User: The target is the archaeal stress response translation initiation inhibitor YciH.

Target sequence: MEMRRFGKPTTVVEGLKMSERDLHELARKMKKGLAAGGTVKDGIILLQGDHRENAAKILVESGFSQGSIEIL

Starting antibody Fv, numbered sequentially along each chain: VH: QVQLVQSGAEVKKPGASVKVSCKAFGYSFTNYIYHWVRQAPGQGLEWVGWINPDIGITNYAQKFQGRVTMTRDTSISTAYMELSRLRSDDTAVYYCARREADLHALDIWGQGTMVTVSS VL: DIQMTQSPSSVSASVGDRVTIACRASESIRSYLNWYQQRPGKAPQLLIYAASNLQSGVPSRFSGSGSGTDFTLTINSLQPEDFATYYCQQHYSTLLTFGGGTKLEIK

Predicted starting complex, target first:
């Protein structure tokens, strides 16, 4: 998890082996489901706030398996 | 009644492509993940991949990467699997199946589509 | 990939017998294992999810157990309609894999 200049936590979703199109679609779903700001950069989804647990739930709902997800 | 209905049998020559359809009835198509599983004659089940029909993202078994494309048309509640550069060992029954959200298991299966690749 | 090994590959048993089918994962899959029954000429059907939970409508003579790497499907008091091939399948990985199947023949 990456901290911002003003101390706000950032949720980092990485290790996604997806096309650029699929990565942006997943990011859009996560931002909507978490009501959070965020962006895609260099194959990584960055979400404003600490959303690690809820982000993992959205990944599972989206088709990923729990065993493929590590919360650090 | 909740069911998945697949397109009919196909006979193809090596090098061709095939596109199999899987139409959902009796429930909201986009609330579930769809898996494709194939079975060569007399053999076991082999996972091909899945598609999330809500957002269109896919995941494929490594063996099929570069030859398979999974798509959907949400307006007609239908998932598709296209396999290109067919060869004789692609001869199999191709099933679509729905992943149930709470069970994380394939609870509804289509009837299967036989694809025969004749040399 | 997580490899799933089933044993035996086939078994012949009589009506009323107790049959046990084993499934082993190449690495821990916790309890993320499903069992399917496939009757000849039919699509597979879900029997057991999460290693030990019976799907709705499945007879109580079926049971599943295990966690980690070693799993078992048990059929108590085998019935003629249990003639089928049985598959385990892991969903711990996003790349799903099936066992090779166990064909059950009833005398």
């Amino acid at each position: 998890m990456e901290m911002r200049r003003f101390g706000k936590p950032t949720t980092v979703v990485e290790g996604l082996k997806m096309s650029e199109r699929d990565l942006h679609e997943l990011a859009r779903k996560m931002k909507k489901g978490l009501a959070a700001g965020g962006t895609v950069k260099d194959g990584i989804i960055l979400l404003q706030g600490d959303h690690r647990e809820n982000a993992a739930k959205i990944l599972v709902e989206s088709g990923f398996s729990q065993g493929s997800i590590e919360i650090l | 009644q909740v069911q998945l209905v697949q397109s009919g049998a196909e006979v193809k020559k090596p090098g061709a492509s095939v596109k199999v359809s899987c139409k959902a009835f009796g429930y909201s198509f986009t609330n579930y993940i769809y898996h494709w599983v194939r079975q060569a004659p007399g053999q076991g089940l082999e996972w091909v991949g899945w598609i999330n029909p809500d957002i269109g993202i896919t995941n494929y078994a490594q063996k099929f990467q570069g030859r398979v494309t999974m798509t959907r048309d949400t307006s007609i509640s239908t998932a598709y699997m296209e396999l290109s550069r067919l060869r004789s060992d692609d001869t199999a029954v191709y099933y679509c199946a729905r992943r149930e959200a709470d069970l994380h298991a394939l609870d509804i299966w289509g009837q299967g589509t036989m694809v025969t690749v004749s040399s | 990939d997580i490899q799933m090994t089933q044993s035996p590959s086939s078994v012949s048993a009589s009506v009323g017998d107790r049959v046990t089918i084993a499934c082993r994962a190449s690495e821990s899959i916790r309890s993320y294992l499903n069992w399917y029954q496939q009757r000849p000429g039919k699509a597979p059907q879900l029997l057991i999810y999460a290693a030990s939970n019976l799907q709705s409508g499945v007879p109580s003579r079926f049971s599943g157990s295990g966690s980690g790497t070693d799993f078992t499907l048990t059929i108590n008091s085998l019935q003629p309609e249990d003639f089928a091939t049985y598959y385990c399948q892991q969903h711990y990985s996003t790349l799903l894999t099936f066992g090779g199947g166990t064909k059950l023949e009833i005398k």

Nothing here is measured; all structures and effects on binding are a model's predictions.

Does VL tyrosine 92 to lysine reduce affinity for the target?

Reply: No, predicted affinity increases. Lys92 rests against target Gly67 as the tyrosine does, but its backbone hydrogen bond moves from Gly67 to Ser68. VH Arg99 also gains a bond to the target's Gly63 backbone. With no new salt bridge, the benefit may come from better seating. This design becomes the baseline.

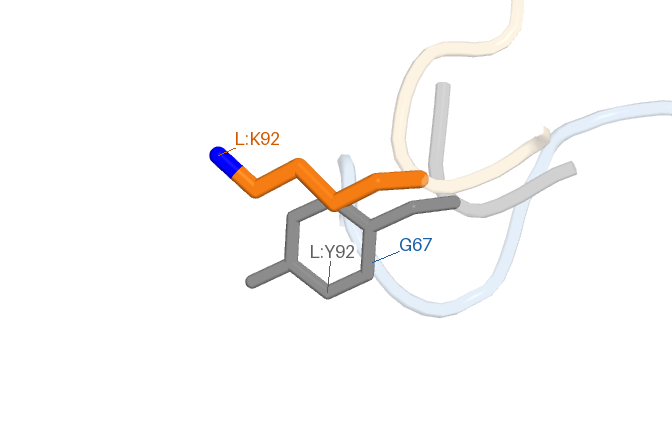
VL tyrosine 92 to lysine, with the old side chain gray, the new one orange and target Gly67 blue. Dashes in these pictures mark polar contacts in a single prediction; the text follows the consensus of the predictions, so the two can differ.

User: Tighter or looser binding after VH isoleucine 33 to valine and histidine 104 to glutamine, with VL histidine 91 to valine and threonine 94 to asparagine?

Reply: Tighter, as modelled. VH His104 only grazes target Val60, whereas Gln104 hydrogen-bonds to the Gln66 backbone. VL Asn94 trades packing on target Phe64 for an added bond to Ser65. VH Val33 keeps target Gly63 but loses Ser62, and VL Val91 preserves the backbone bond to Ser65. The amides plausibly suit this polar stretch, though no substitution can be credited alone. All four enter the baseline.

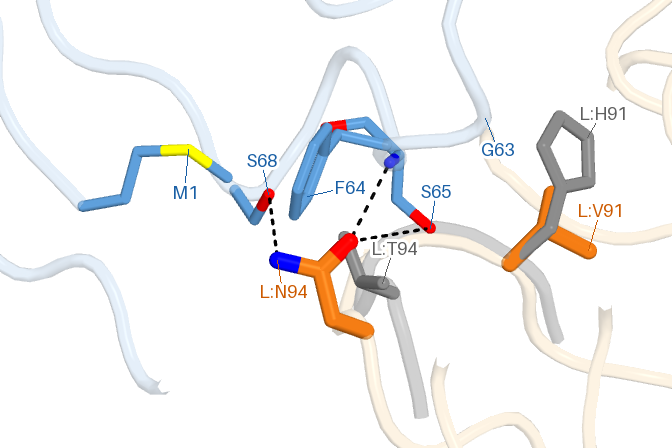
VL threonine 94 to asparagine and histidine 91 to valine, with target Phe64, Ser65 and Ser68.

User: What would you expect from VH arginine 99 and glutamine 104 both to isoleucine, with VL lysine 92 to tyrosine and asparagine 94 to serine?

Reply: I would expect much weaker binding. Isoleucine side chains cannot hydrogen-bond, so VH loses its links to the target backbone at Val60, Phe64 and Gln66. The shorter VL Ser94 merely brushes target Ser65 and Ser68, and VL Tyr92 returns its backbone bond to Gly67. The combined polar losses probably explain the drop, and the baseline stands.

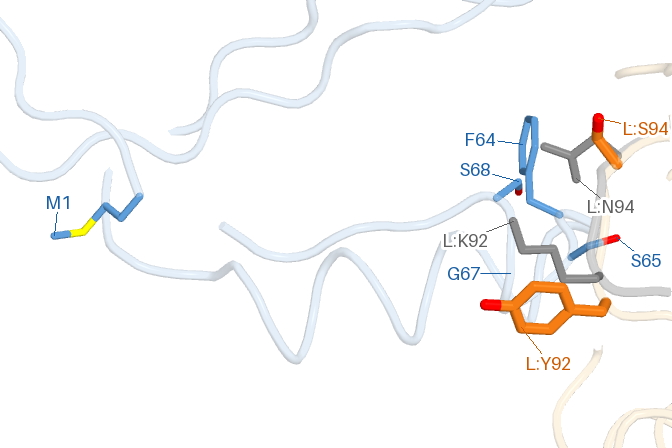
VL lysine 92 to tyrosine and asparagine 94 to serine, with target Ser65, Gly67 and Ser68.

User: Does VH arginine 99 to serine alone impair binding?

Reply: Yes, predicted binding is severely impaired. Arginine lies against target Gly63 and bonds to the backbone of Val60 and Phe64, while serine makes no lasting contact. New contacts elsewhere, including VH Ala101 against target Glu61, do not compensate. Serine seems too small for this position, so the baseline keeps arginine.

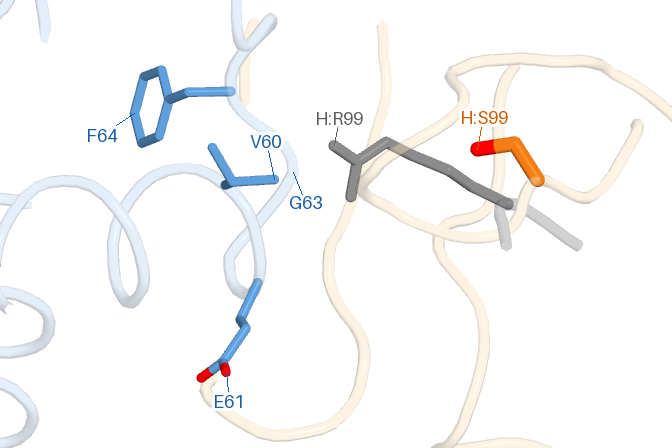
VH arginine 99 to serine, with target Val60, Gly63 and Phe64.

User: Briefly describe the binding consequence of VH valine 33 to glutamate, glycine 56 to phenylalanine and arginine 99 to isoleucine, with VL arginine 30 to isoleucine.

Reply: A steep predicted decline. The complex cannot be placed reliably, so its new contacts are unknown. In the baseline, which stays, both arginines bond to target backbone, VL Arg30 at Gly67, and VH Val33 touches target Gly63. Removing those donors while putting a charge at a packing site may be responsible.

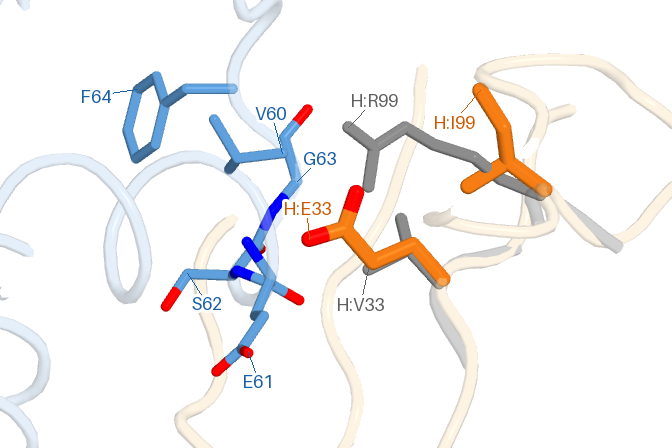
VH valine 33 to glutamate and arginine 99 to isoleucine, overlaid on the baseline pose with target Val60, Gly63 and Phe64.

User: Assess whether affinity is gained or lost with VH arginine 99 to tryptophan, glutamate 100 to aspartate and aspartate 102 to lysine.

Reply: Gained, the model predicts, though the contacts do not explain it well. Trp99 gives up arginine's hydrogen bonds and only skims target Gly63, and VH positions 100 and 102 make no stable contact before or after. VH Ala101 gains packing on target Val60, while VH Trp50 loses its bond to Gly63. Tryptophan's bulk might support the loop as serine cannot, or the neighbouring substitutions might compensate. All three join the baseline.

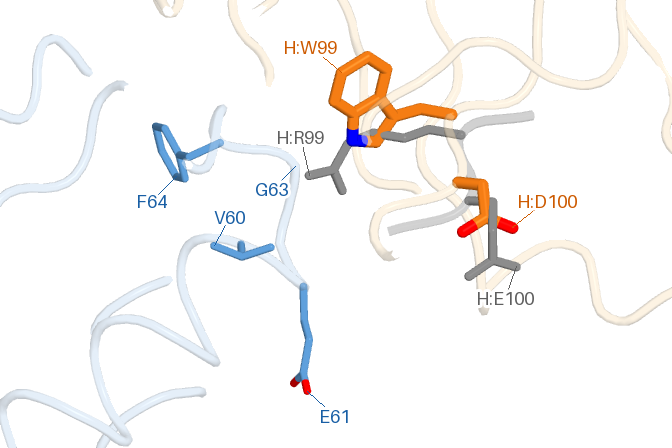
VH arginine 99 to tryptophan and glutamate 100 to aspartate, with target Val60, Glu61 and Gly63.

User: Does VL tyrosine 32 to phenylalanine reduce affinity?

Reply: No, predicted affinity seems steady. Either ring lies against target Gln66 and Gly67, suggesting that the hydroxyl adds little. The baseline retains tyrosine.

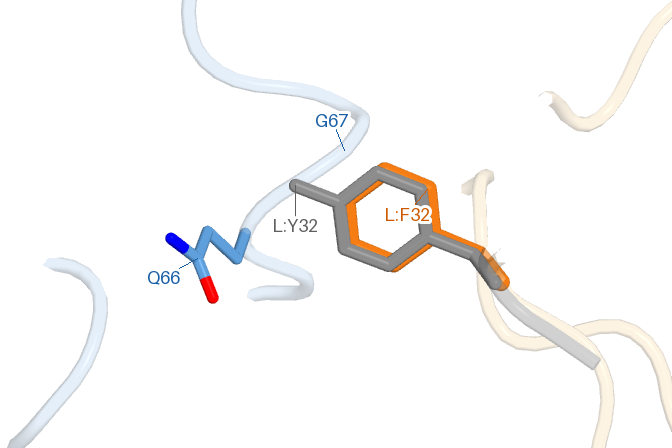
VL tyrosine 32 to phenylalanine, with target Gln66 and Gly67.

User: Tighter or looser after VH leucine 103 to arginine and glutamine 104 to glutamate, with VL valine 91 to glutamate and lysine 92 to tyrosine?

Reply: Far looser, by prediction, and no dependable bound arrangement emerges. In the baseline, VH Gln104 bonds to the target's Gln66 backbone, and the VL Val91 backbone to Ser65. Two glutamates here could repel each other and be costly to remove from water, though the other substitutions may contribute. None is kept.

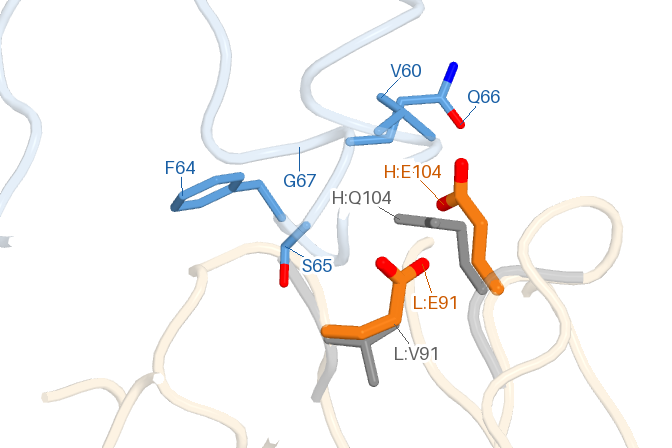
VH glutamine 104 and VL valine 91 to glutamate, overlaid on the baseline pose with target Ser65 and Gln66.

User: What would you expect VH asparagine 31 to lysine to do to binding, if anything?

Reply: Probably nothing, according to the model. Neither residue holds a contact with the target, so the added charge has no evident partner. The baseline is unchanged.

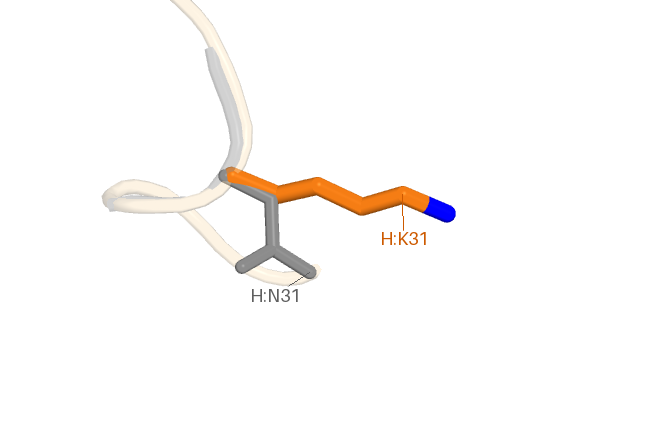
VH asparagine 31 to lysine, with no target residue near enough to draw.

User: Do VH tryptophan 50 to leucine, glycine 56 to leucine and glutamine 104 to methionine, with VL leucine 96 to asparagine, impair binding?

Reply: Yes, modelled binding is greatly impaired. VH Trp50 covers target Gly63 and Phe64, whereas leucine hardly reaches Gly63. VH Met104 packs against target Ser65 and Gln66 but lacks glutamine's hydrogen bond, and VL Asn96 loses a faint touch on Ser65. A new bond from the VH Leu56 backbone to target Arg21 is not enough. Losing the ring and the amide is a plausible cause, and the baseline holds.

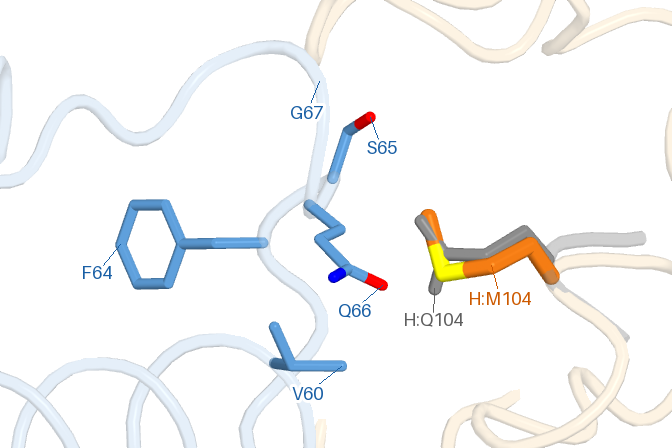
VH glutamine 104 to methionine, with target Ser65 and Gln66.

User: Sum up the binding consequence of VH glutamine 104 to aspartate, with VL valine 91 to histidine, lysine 92 to tyrosine and asparagine 94 to threonine.

Reply: A large computed decline. VH Asp104, shorter and lacking an amide donor, keeps only a glancing contact with target Gln66, and VH Ala101 leaves Val60. VL positions 91 and 92 keep their contacts, but Thr94 drops the bonds to target Ser65 and Ser68. This design cannot separate those losses and is set aside.

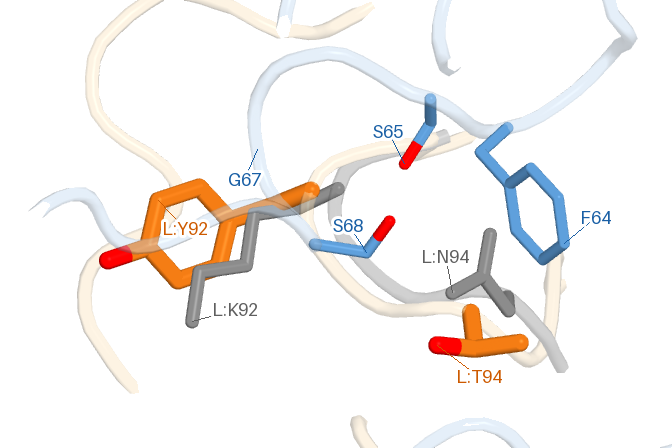
VL lysine 92 to tyrosine and asparagine 94 to threonine, with target Ser65, Gly67 and Ser68.

User: Is VL asparagine 94 to threonine alone likely to gain or lose affinity?

Reply: Likely neither; predicted affinity holds. The hydrogen bonds to target Ser65 and Ser68 fade to light touches, and VL Val91 loses its bond to Ser65, so these seem dispensable here. The previous decline therefore probably involves the other substitutions or their combination. Asn94 stays in the baseline.

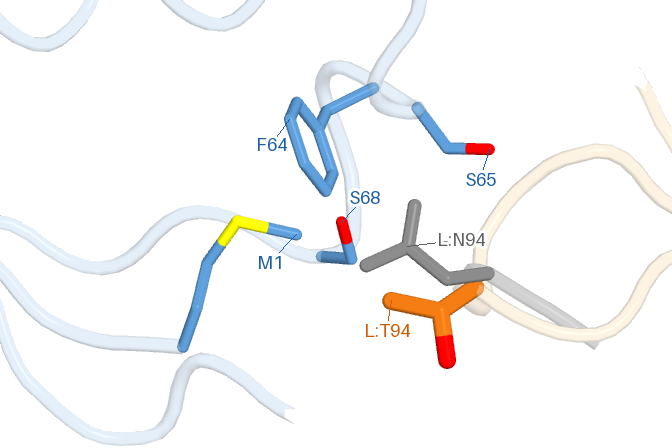
VL asparagine 94 to threonine, with target Met1, Ser65 and Ser68.

User: Does VH glycine 56 to asparagine reduce affinity?

Reply: No, computed affinity is about level. Glycine brushes target Asp22, and asparagine brushes Arg21 as well, suggesting an edge position with spare room. The baseline keeps glycine.

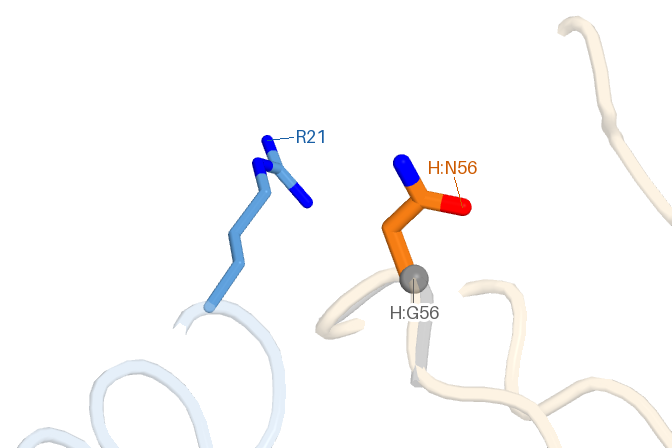
VH glycine 56 to asparagine, with target Arg21.

User: Tighter or looser after VH glycine 56 to alanine and isoleucine 57 to arginine, with VL tyrosine 32 to arginine and asparagine 94 to glutamate?

Reply: Much looser in the prediction, with no trustworthy placement to inspect. In the baseline, VH Ile57 nestles against target Met18, Asp22 and Phe64, and VL Tyr32 against Gln66 and Gly67. Arginines may suit these packing sites poorly, and VL Glu94 adds a charge where asparagine meets the target's serines. The baseline remains.

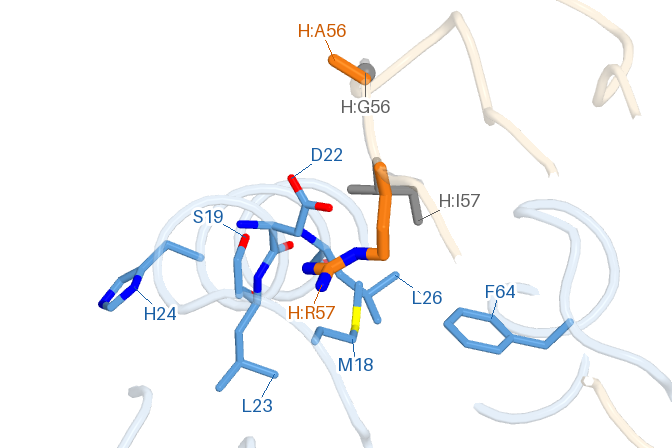
VH isoleucine 57 to arginine and glycine 56 to alanine, overlaid on the baseline pose with target Met18, Asp22 and Phe64.

User: What would you expect from VH tryptophan 50 to arginine, glycine 56 to alanine and isoleucine 57 to phenylalanine, with VL tyrosine 32 to asparagine?

Reply: Far weaker binding is expected. VH Arg50 bonds to the target's Gly63 backbone but forfeits the packing on Gly63 and Phe64. VL Asn32 leaves target Gln66 and scarcely meets Gly67. VH Phe57 keeps isoleucine's partners, yet neighbouring Ile55 and Thr58 lose target Lys29 and Asp22, respectively. Lost aromatic packing may be the main cost, and nothing is carried forward.

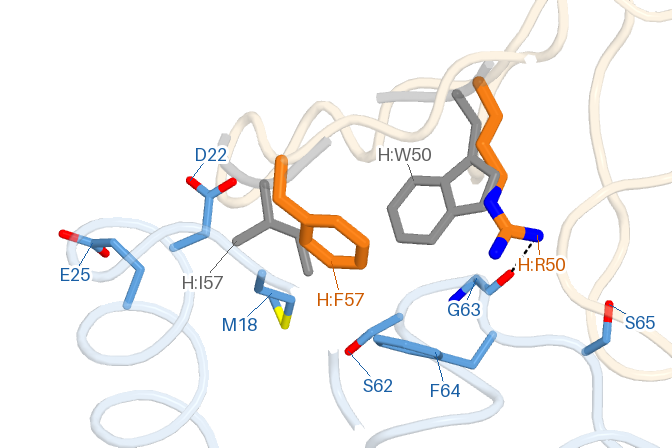
VH isoleucine 57 to phenylalanine and tryptophan 50 to arginine, with target Met18, Asp22, Gly63 and Phe64.

User: Which design is best overall, and what does this target want from a binder?

Reply: The best is the current baseline, predicted to bind far better than the start, with a confidently modelled interface. Its new residues are VH Val33, Trp99, Asp100, Lys102 and Gln104, and VL Val91, Lys92 and Asn94.

Its sequence: VH: QVQLVQSGAEVKKPGASVKVSCKAFGYSFTNYVYHWVRQAPGQGLEWVGWINPDIGITNYAQKFQGRVTMTRDTSISTAYMELSRLRSDDTAVYYCARWDAKLQALDIWGQGTMVTVSS VL: DIQMTQSPSSVSASVGDRVTIACRASESIRSYLNWYQQRPGKAPQLLIYAASNLQSGVPSRFSGSGSGTDFTLTINSLQPEDFATYYCQQVKSNLLTFGGGTKLEIK

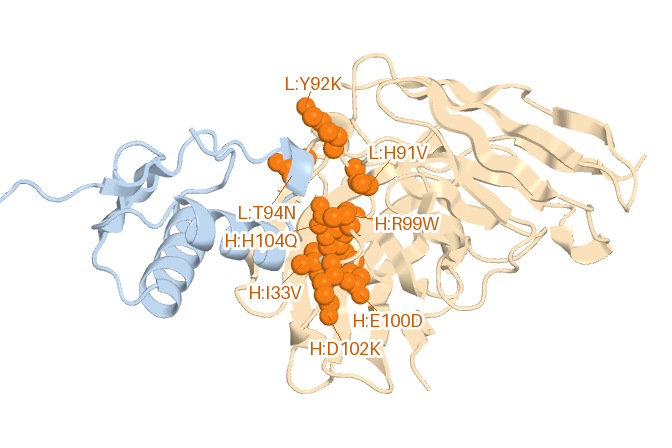
The final complex, with the target pale blue, the binder pale orange and side chains that differ from the start as orange spheres.

The predictions favor aromatic packing and hydrogen bonds along target Val60 to Ser68. That means tryptophan at VH 50 over Gly63 and Phe64, tyrosine or phenylalanine at VL 32, and a neutral amide at VH 104 reaching Gln66. The backbone of VL 91 to 93 holds target Ser65 and Ser68, with lysine preferred to tyrosine at 92. Alongside, hydrophobic VH Ile55 and Ile57 cover target Leu26 and Met18, and VH Asp54 pairs with Lys29. VH 99 appears to want a large residue: arginine, or tryptophan together with Asp100 and Lys102. VH 31, VH 56 and VL 94 tolerate the single substitutions tried.

The predictions disfavor serine at VH 99. Less certainly, because the evidence comes from combined substitutions, they also disfavor isoleucine there, removing the rings at VH 50 or VL 32, acidic or hydrophobic replacements for VH Gln104, and new charges at VH 33, VH 57 or VL 91.